# Working through a minibinder for an OsmC family peroxiredoxin

The target is an OsmC family peroxiredoxin from Chloroflexota; the sequence shown may be one domain of it. Its binding site is mostly helical and mixes hydrophobic, polar and charged side chains.

Target sequence: MAERVIVRQNRAFETEILAADPHDPHAEHLHPVQHIHQLTPYGMLLAGLTACTAIVLHTYAQYHDVALDEVELRARYDRVFAEDCEHCEGIDEYEEQIEEEIVLTGDLTAQERSKLLVISRQCPIHKMLAHGIEVRSYLAEEPAPDEAM

Starting design, a 92-residue helical minibinder: HRSERERREVRRVADELYRADERLERGEISAAEYDREAMRILENLDLSALPDELFDALADWALIISEPATTAEERRAGIEKYRREFDAVLRQ

The two are predicted to dock like this:
């Protein structure tokens, strides 16, 4: 089952997230996400990844005076089976993959657009997913105070 | 003049890319495998060390290998172009 998220971010880092309604079996249309429970767990992952990519792109562009106005990232999570899986060695093997489509809006040269593509792959969350990360879980005694929020 | 750190990064990147280029030429990997390997190498660039003109050359190369319709001739021409830029720096 493919999960899809779209993130749009302008140069002020104002961010919009769109995702399919997780309770709609015909989730062909993406809707603005206003609350986290409107995302599936994979949707939350994709939103985090794409937002990270958008921030890295805008940060790079601002530091190097590249005229990037807006970034739209379209991410999907999918499983790829042996016929389309270049790392799979057996017919019943699959790999998980995320595709991230990047739309760049601004007064950009072709070279600047290509530099931004390279920079998008330098996002820390991209690297974390590529290499894996240790997650340790344990119980806490108390909830966080409301005033910290 | 270029620092030792810059020369080290240029040589590291050239060693990795040129090796991938040779494997493609010898038919040891497919064009798709090569494009993925080349993009993986670009993922690991140390942009604080790499000279700007070489990042420019690699950005042009990334544009070529990211196109789905890239032909073998276009890939070969792109490889010759970026290698010319790297070779020029390595000769210094």
């Amino acid at each position: 089952m493919a999960e899809r998220v779209i993130v749009r971010q302008n140069r002020a880092f104002e961010t919009e997230i769109l995702a399919a309604d997780p309770h709609d079996p015909h989730a062909e249309h993406l809707h603005p996400v206003q609350h986290i429970h409107q995302l599936t767990p994979y949707g939350m992952l994709l939103a985090g990844l794409t937002a990270c990519t958008a921030i890295v792109l805008h940060t790079y562009a601002q530091y190097h005076d590249v005229a990037l106005d807006e970034v739209e990232l379209r991410a999907r999570y999918d499983r790829v089976f042996a016929e389309d899986c270049e790392h799979c060695e057996g017919i019943d093997e699959y790999e998980e993959q995320i595709e991230e489509e990047i739309v760049l809006t601004g007064d950009l040269t072709a070279q600047e657009r290509s530099k931004l593509l390279v920079i998008s792959r330098q996002c820390p969350i991209h690297k974390m997913l590529a290499h894996g990360i240790e997650v340790r879980s344990y119980l806490a005694e108390e909830p966080a105070p409301d005033e910290a929020m | 003049h270029r620092s030792e750190r810059e020369r080290r990064e240029v040589r590291r990147v050239a060693d990795e890319l040129y090796r991938a280029d040779e494997r493609l030429e010898r038919g040891e990997i497919s064009a798709a495998e090569y494009d993925r390997e080349a993009m993986r190498i670009l993922e690991n660039l140390d942009l604080s060390a790499l000279p700007d003109e070489l990042f420019d050359a690699l950005a042009d190369w990334a544009l070529i290998i990211s196109e789905p319709a890239t032909t073998a001739e276009e890939r070969r021409a792109g490889i010759e172009k970026y290698r010319r830029e790297f070779d020029a720096v390595l000769r210094q």

All structures and outcomes here are computed, not measured, with each design judged at its predicted interface. Each variant is made from the running best and compared with it.

## 1. L42N

Problem: Leu42 sits in the binder's second helix. What does L42N do?

Solution: It is predicted to be harmless, ranking about level with the start. Like leucine, Asn42 rests against target Val118 and hydrogen-bonds through its backbone to target Gln122. A backbone bond needs no particular side chain, which may explain the tolerance. Leu42 stays.

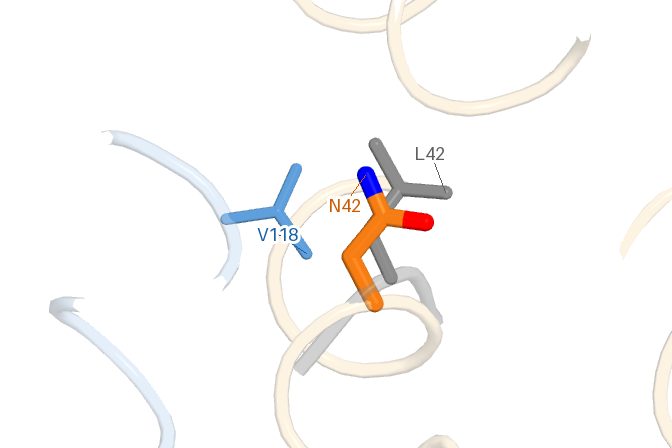
L42N beside target Val118, with the old side chain gray, the new one orange and the target residue blue. Dashes in these pictures mark polar contacts in a single prediction; the discussion ignores those that don't recur across predictions.

## 2. D21Q+D60L+R83E

Problem: D21Q+D60L+R83E alters the binder's first, third and fourth helices. How does it rank?

Solution: It ranks far lower and is dropped. Binder Asp21 and Arg83 have no steady target contacts, but Asp60 hydrogen-bonds to target Gln111, which a leucine side chain cannot do. That makes D60L a suspect, although the substitutions come together and the variant cannot be placed reliably on the target.

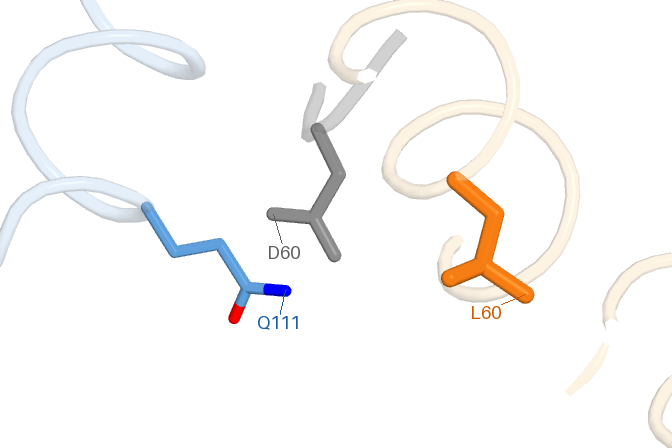
D60L near target Gln111, with the variant laid onto the earlier design's pose.

## 3. E43K

Problem: What follows when E43K reverses a charge in the binder's second helix?

Solution: The reversal is expected to hurt. Binder Glu43 lies against target Arg121 and forms a salt bridge with it, while its backbone bonds to target Gln122. Lysine would bring a positive charge toward that arginine, so repulsion is plausible, though the variant's placement is uncertain. Glu43 stays.

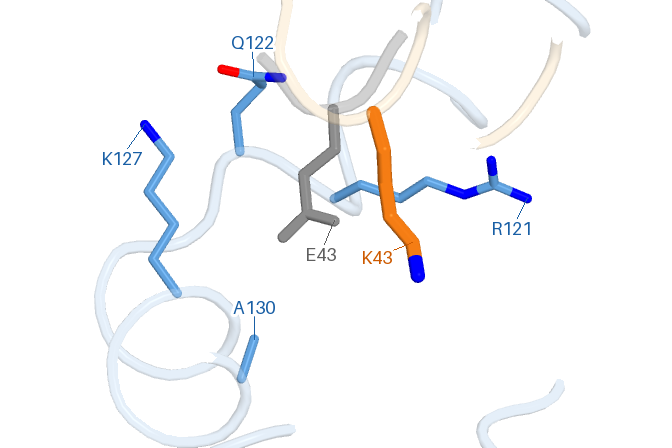
E43K with target Arg121, Gln122, Lys127 and Ala130.

## 4. F55V

Problem: F55V puts a small, branched side chain in the binder's third helix. What is the effect?

Solution: The variant comes out far behind in the prediction. Binder Phe55 lies against target Lys115 and Val118, whereas with valine no dependable binding geometry emerges. Valine is hydrophobic too, but probably too short to cover the surface that the ring reaches. It is not kept.

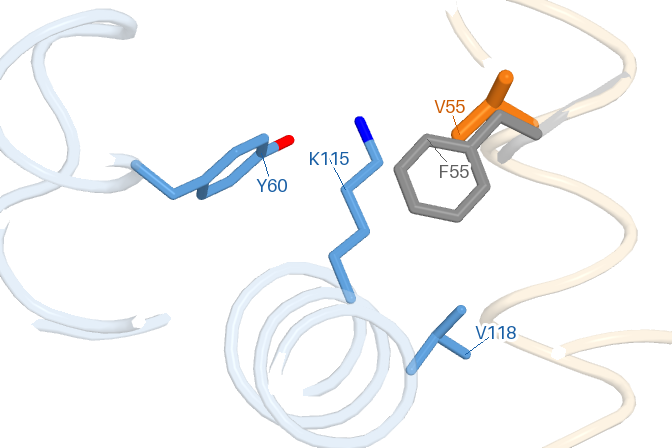
F55V laid onto the earlier design's pose, near target Tyr60, Lys115 and Val118.

## 5. F55W

Problem: How does F55W fare at the same position?

Solution: It is predicted to be helpful. Binder Trp55 keeps the contacts with target Lys115 and Val118, reaches Ile119 and hydrogen-bonds to target Tyr60. The indole offers a broader surface and an NH donor that phenylalanine lacks, and both probably contribute. Elsewhere, binder Leu45 gains a backbone hydrogen bond to target Gln122, while binder Ala59 loses its packing against target Ser114. This variant becomes the running best.

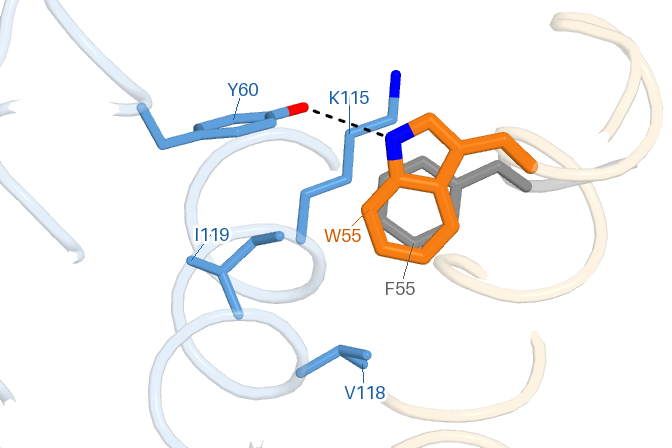
F55W with target Tyr60, Lys115, Val118 and Ile119.

## 6. E43Y+L45H+D60N

Problem: E43Y+L45H+D60N changes the binder's second helix, the following loop and the third helix. Where does it land?

Solution: It is far inferior by the score and is discarded. In the running best, Glu43 pairs with target Arg121, the Leu45 backbone bonds to target Gln122, and Asp60 bonds to target Gln111. The new model is too uncertain to show what survives. Removing acidic groups near a basic surface may be costly, but no substitution is isolated here.

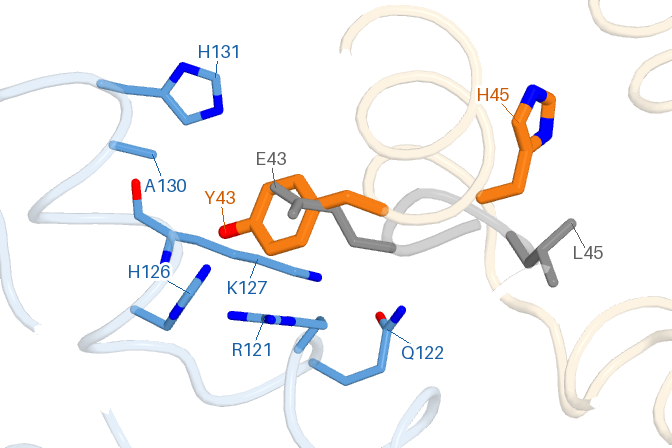
E43Y+L45H with target Arg121, Gln122, His126, Lys127, Ala130 and His131.

## 7. D60S

Problem: What happens when D60S puts a small, neutral side chain in the binder's third helix?

Solution: The variant ranks lower. Ser60 hydrogen-bonds to target Gln111 just as Asp60 does, so the contacts alone do not explain the drop. Aspartate's charge may strengthen that bond or complement the basic surface nearby. Asp60 stays.

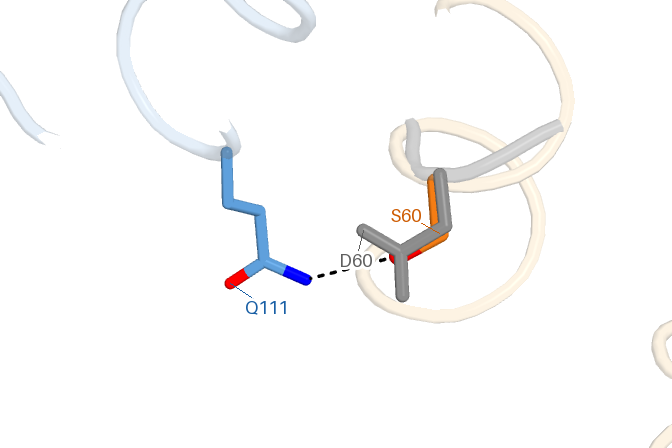
D60S beside target Gln111.

## 8. A62V

Problem: A62V enlarges a side chain in the binder's third helix. How does it compare?

Solution: It comes out ahead in the prediction. Binder Ala62 only grazes target Ser114 and Val118, while Val62 settles against Val118, its extra methyl groups probably filling spare room. Binder Met39 also gains contact with target Val118, and binder Leu63 with target Ala110. A62V joins F55W in the running best.

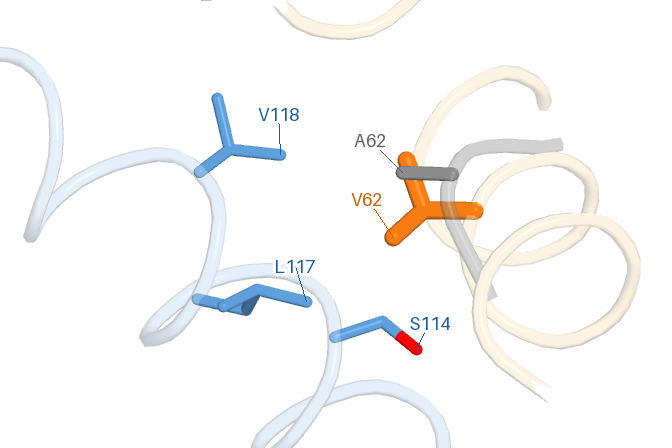
A62V with target Ser114, Leu117 and Val118.

## 9. E33T+E43Q+L63H

Problem: E33T+E43Q+L63H changes two acidic residues in the binder's second helix and a leucine in its third. What is predicted?

Solution: The combination is predicted to be very harmful. In the running best, Glu33 sits near the like charge of target Glu86, Glu43 forms its salt bridge with target Arg121, and Leu63 touches target Ala110 and Ser114. Easing the repulsion looks attractive, yet the variant has no trustworthy placement, so the cause cannot be assigned. It is set aside.

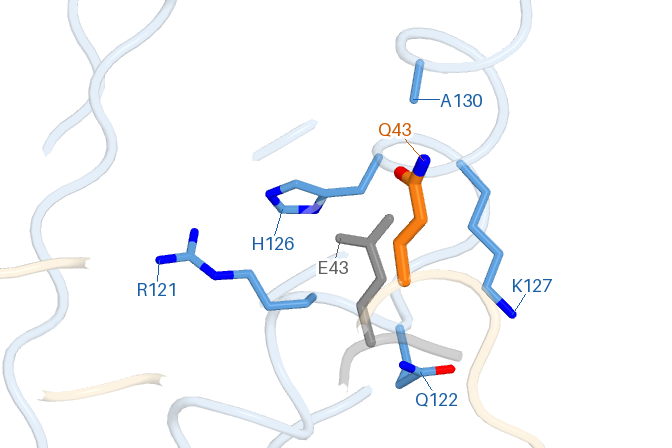
E43Q in variant 9, with target Arg121, Gln122, His126, Lys127 and Ala130.

## 10. A31D+E43Q+L63H

Problem: A31D+E43Q+L63H shares two substitutions with the previous variant, but leaves Glu33 alone and adds an aspartate to the second helix. How does it rank?

Solution: It ranks higher and becomes the running best, carrying all three substitutions forward. Binder Gln43 gives up the salt bridge but hydrogen-bonds to the backbone of target Arg121, lies against Arg121 and Lys127, and bonds through its own backbone to Gln122. Binder His63 still touches target Ala110 and makes a backbone hydrogen bond to Ser114, while binder Ala59 loses its bond to that serine.

Like the alanine it replaces, Asp31 makes no steady target contact, so contacts do not explain the contrast with variant 9. This binder is more negative, which might suit the basic site, but no single substitution can take the credit.

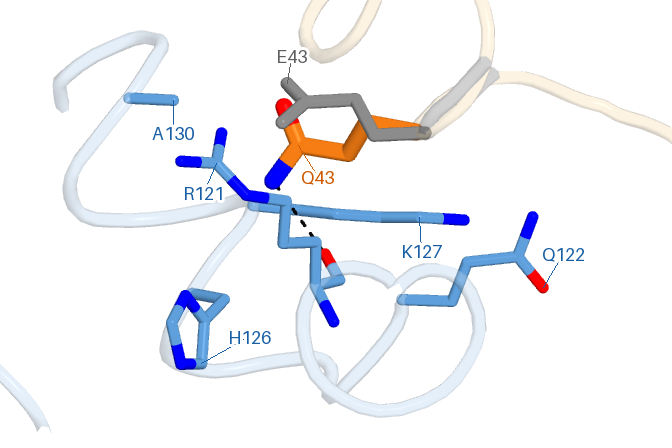
E43Q in variant 10, with target Arg121, Gln122, His126, Lys127 and Ala130.

## 11. L45P+W55Q+D56L

Problem: What does L45P+W55Q+D56L do, in the binder's third helix and the loop before it?

Solution: It is expected to hurt badly and is not kept. The modelled complex is unreliable, leaving only the old contacts as clues. Glutamine lacks the ring that Trp55 lays against target Lys115, Val118 and Ile119. Leucine cannot replace the salt bridge from Asp56 to target Lys115, and proline may disturb the backbone bond from Leu45 to target Gln122. Any of these could contribute.

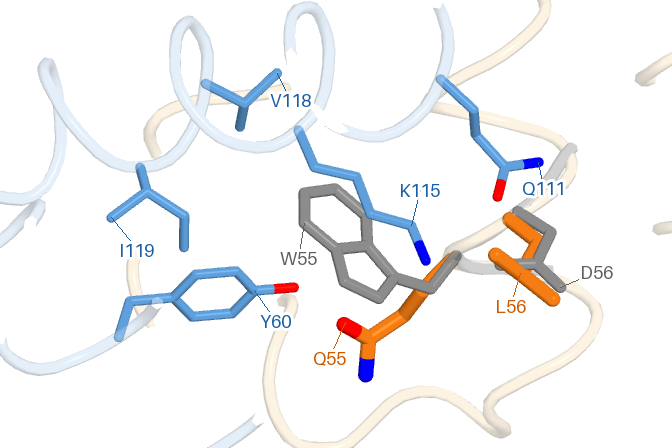
W55Q+D56L laid onto the earlier design's pose, with target Tyr60, Gln111, Lys115, Val118 and Ile119.

## 12. M39W

Problem: M39W brings a large aromatic side chain to the binder's second helix. Does the ranking move?

Solution: The variant comes out about even. Met39 and Trp39 both contact target Leu117, Val118 and Arg121. The ring finds no new partner, suggesting that methionine already covers this patch adequately. Met39 stays.

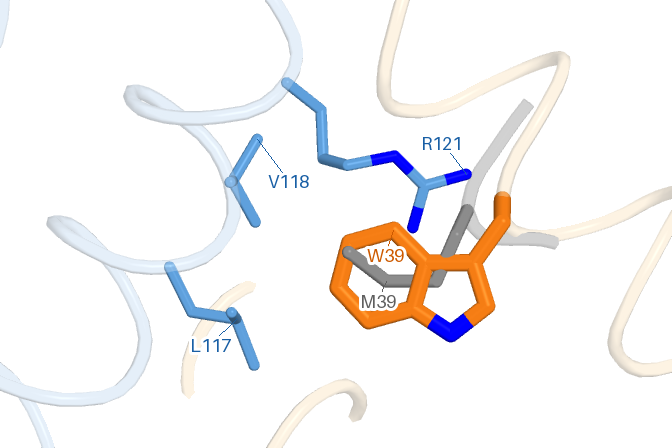
M39W with target Leu117, Val118 and Arg121.

## 13. D56Q

Problem: D56Q exchanges an acid for an amide in the binder's third helix. What results?

Solution: The variant is far inferior by the score. Binder Asp56 touches target Gln111 and forms a salt bridge with target Lys115. Gln56 still touches Gln111 and hydrogen-bonds to both, but the charge pairing is gone, as is the backbone bond from binder His63 to target Ser114. Neutral hydrogen bonds appear to be a poor replacement for this salt bridge. Asp56 stays.

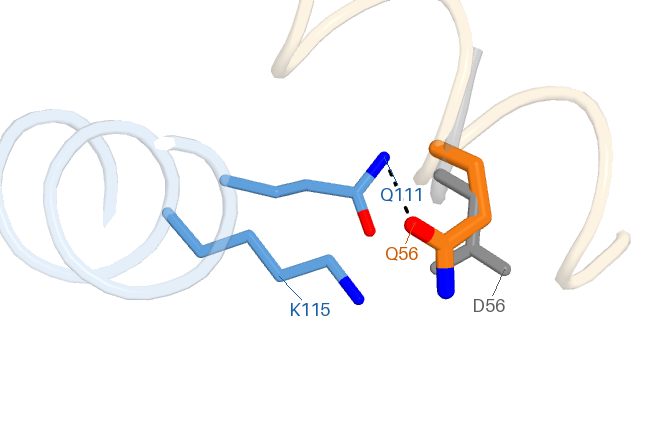
D56Q with target Gln111 and Lys115.

## 14. D60N

Problem: How does D60N, earlier part of a combination, fare alone?

Solution: It falls far behind in the prediction and is dropped. Asparagine resembles aspartate in shape and could in principle keep the hydrogen bond to target Gln111, yet the binder no longer has a convincing placement. Together with D60S, this suggests that negative charge matters at binder position 60.

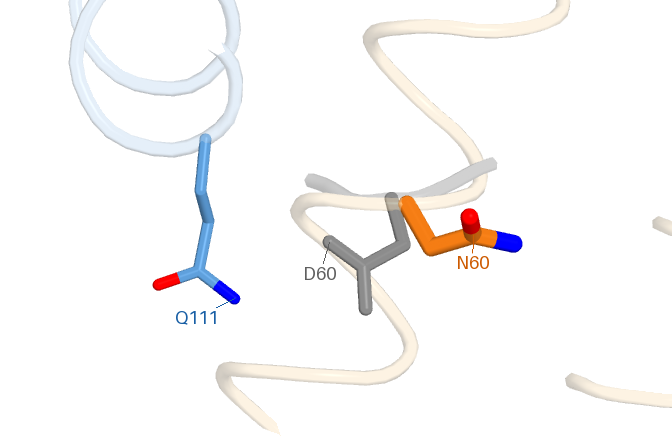
D60N near target Gln111, with the variant laid onto the earlier design's pose.

## 15. W55M

Problem: W55M swaps a ring in the binder's third helix for a flexible hydrophobic chain. What is expected?

Solution: The swap is predicted to be very harmful, and the resulting complex is uncertain. Methionine cannot donate tryptophan's hydrogen bond to target Tyr60 and offers no flat face to target Lys115, Val118 and Ile119. As with valine, hydrophobicity alone seems insufficient. Trp55 stays.

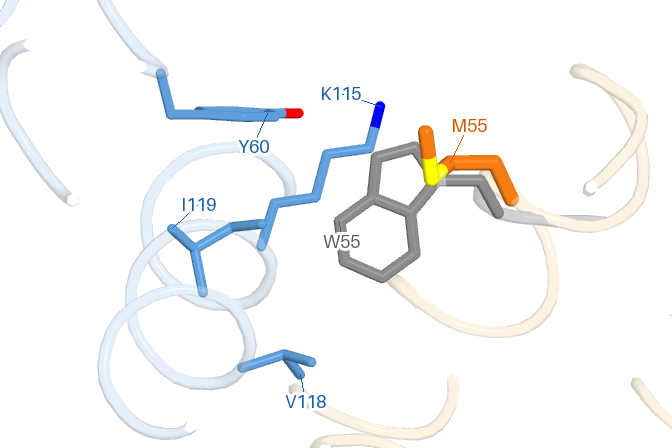
W55M laid onto the earlier design's pose, with target Tyr60, Lys115, Val118 and Ile119.

## 16. N44D

Problem: N44D adds a negative charge at the end of the binder's second helix. How does it compare?

Solution: It is predicted to be harmless, with no clear gain. Binder Asn44 only brushes target Gln122 and His131, whereas Asp44 hydrogen-bonds to His131. The new bond may do little more than replace interactions with water. Asn44 stays.

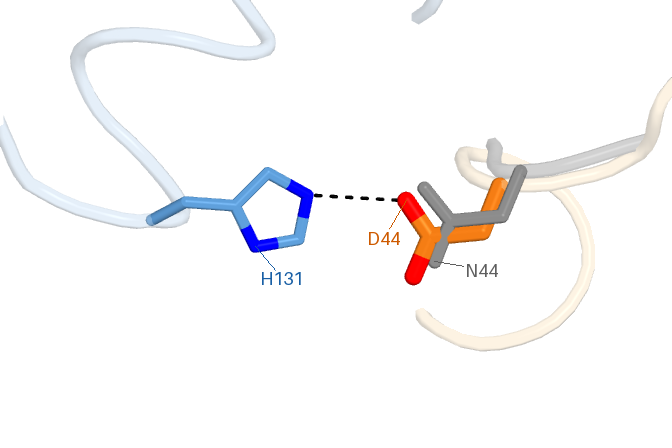
N44D beside target His131.

## What this target wants from a binder

The overall best is variant 10, which carries A31D+E43Q+F55W+A62V+L63H relative to the start. It ranks far higher than the starting design, and its interface is predicted with confidence.

Final sequence: HRSERERREVRRVADELYRADERLERGEISDAEYDREAMRILQNLDLSALPDELWDALADWVHIISEPATTAEERRAGIEKYRREFDAVLRQ

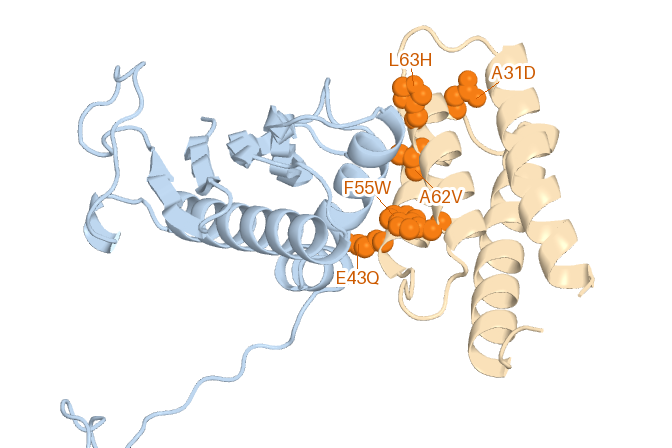
The final complex, with the target pale blue, the binder pale orange and the side chains that differ from the start as orange spheres.

The predictions favor hydrophobic cover around target Val118, supplied by binder positions 39, 42, 55 and 62. Position 55 does best with a large aromatic side chain, especially tryptophan, which also bonds to target Tyr60. Position 62 prefers valine to alanine. The others are more forgiving, tolerating tryptophan at 39 and asparagine at 42.

Beside this patch, the predictions favor aspartate at binder positions 56 and 60, facing target Lys115 and Gln111. Backbone hydrogen bonds link binder positions 42, 43 and 45 to target Gln122, and position 63 to target Ser114. Binder Gln43 and His63 are supported only in combination with Asp31.

The changes to avoid, according to the predictions, are a smaller, nonaromatic side chain at binder position 55, a neutral one at 56 or 60, and a positive charge at 43.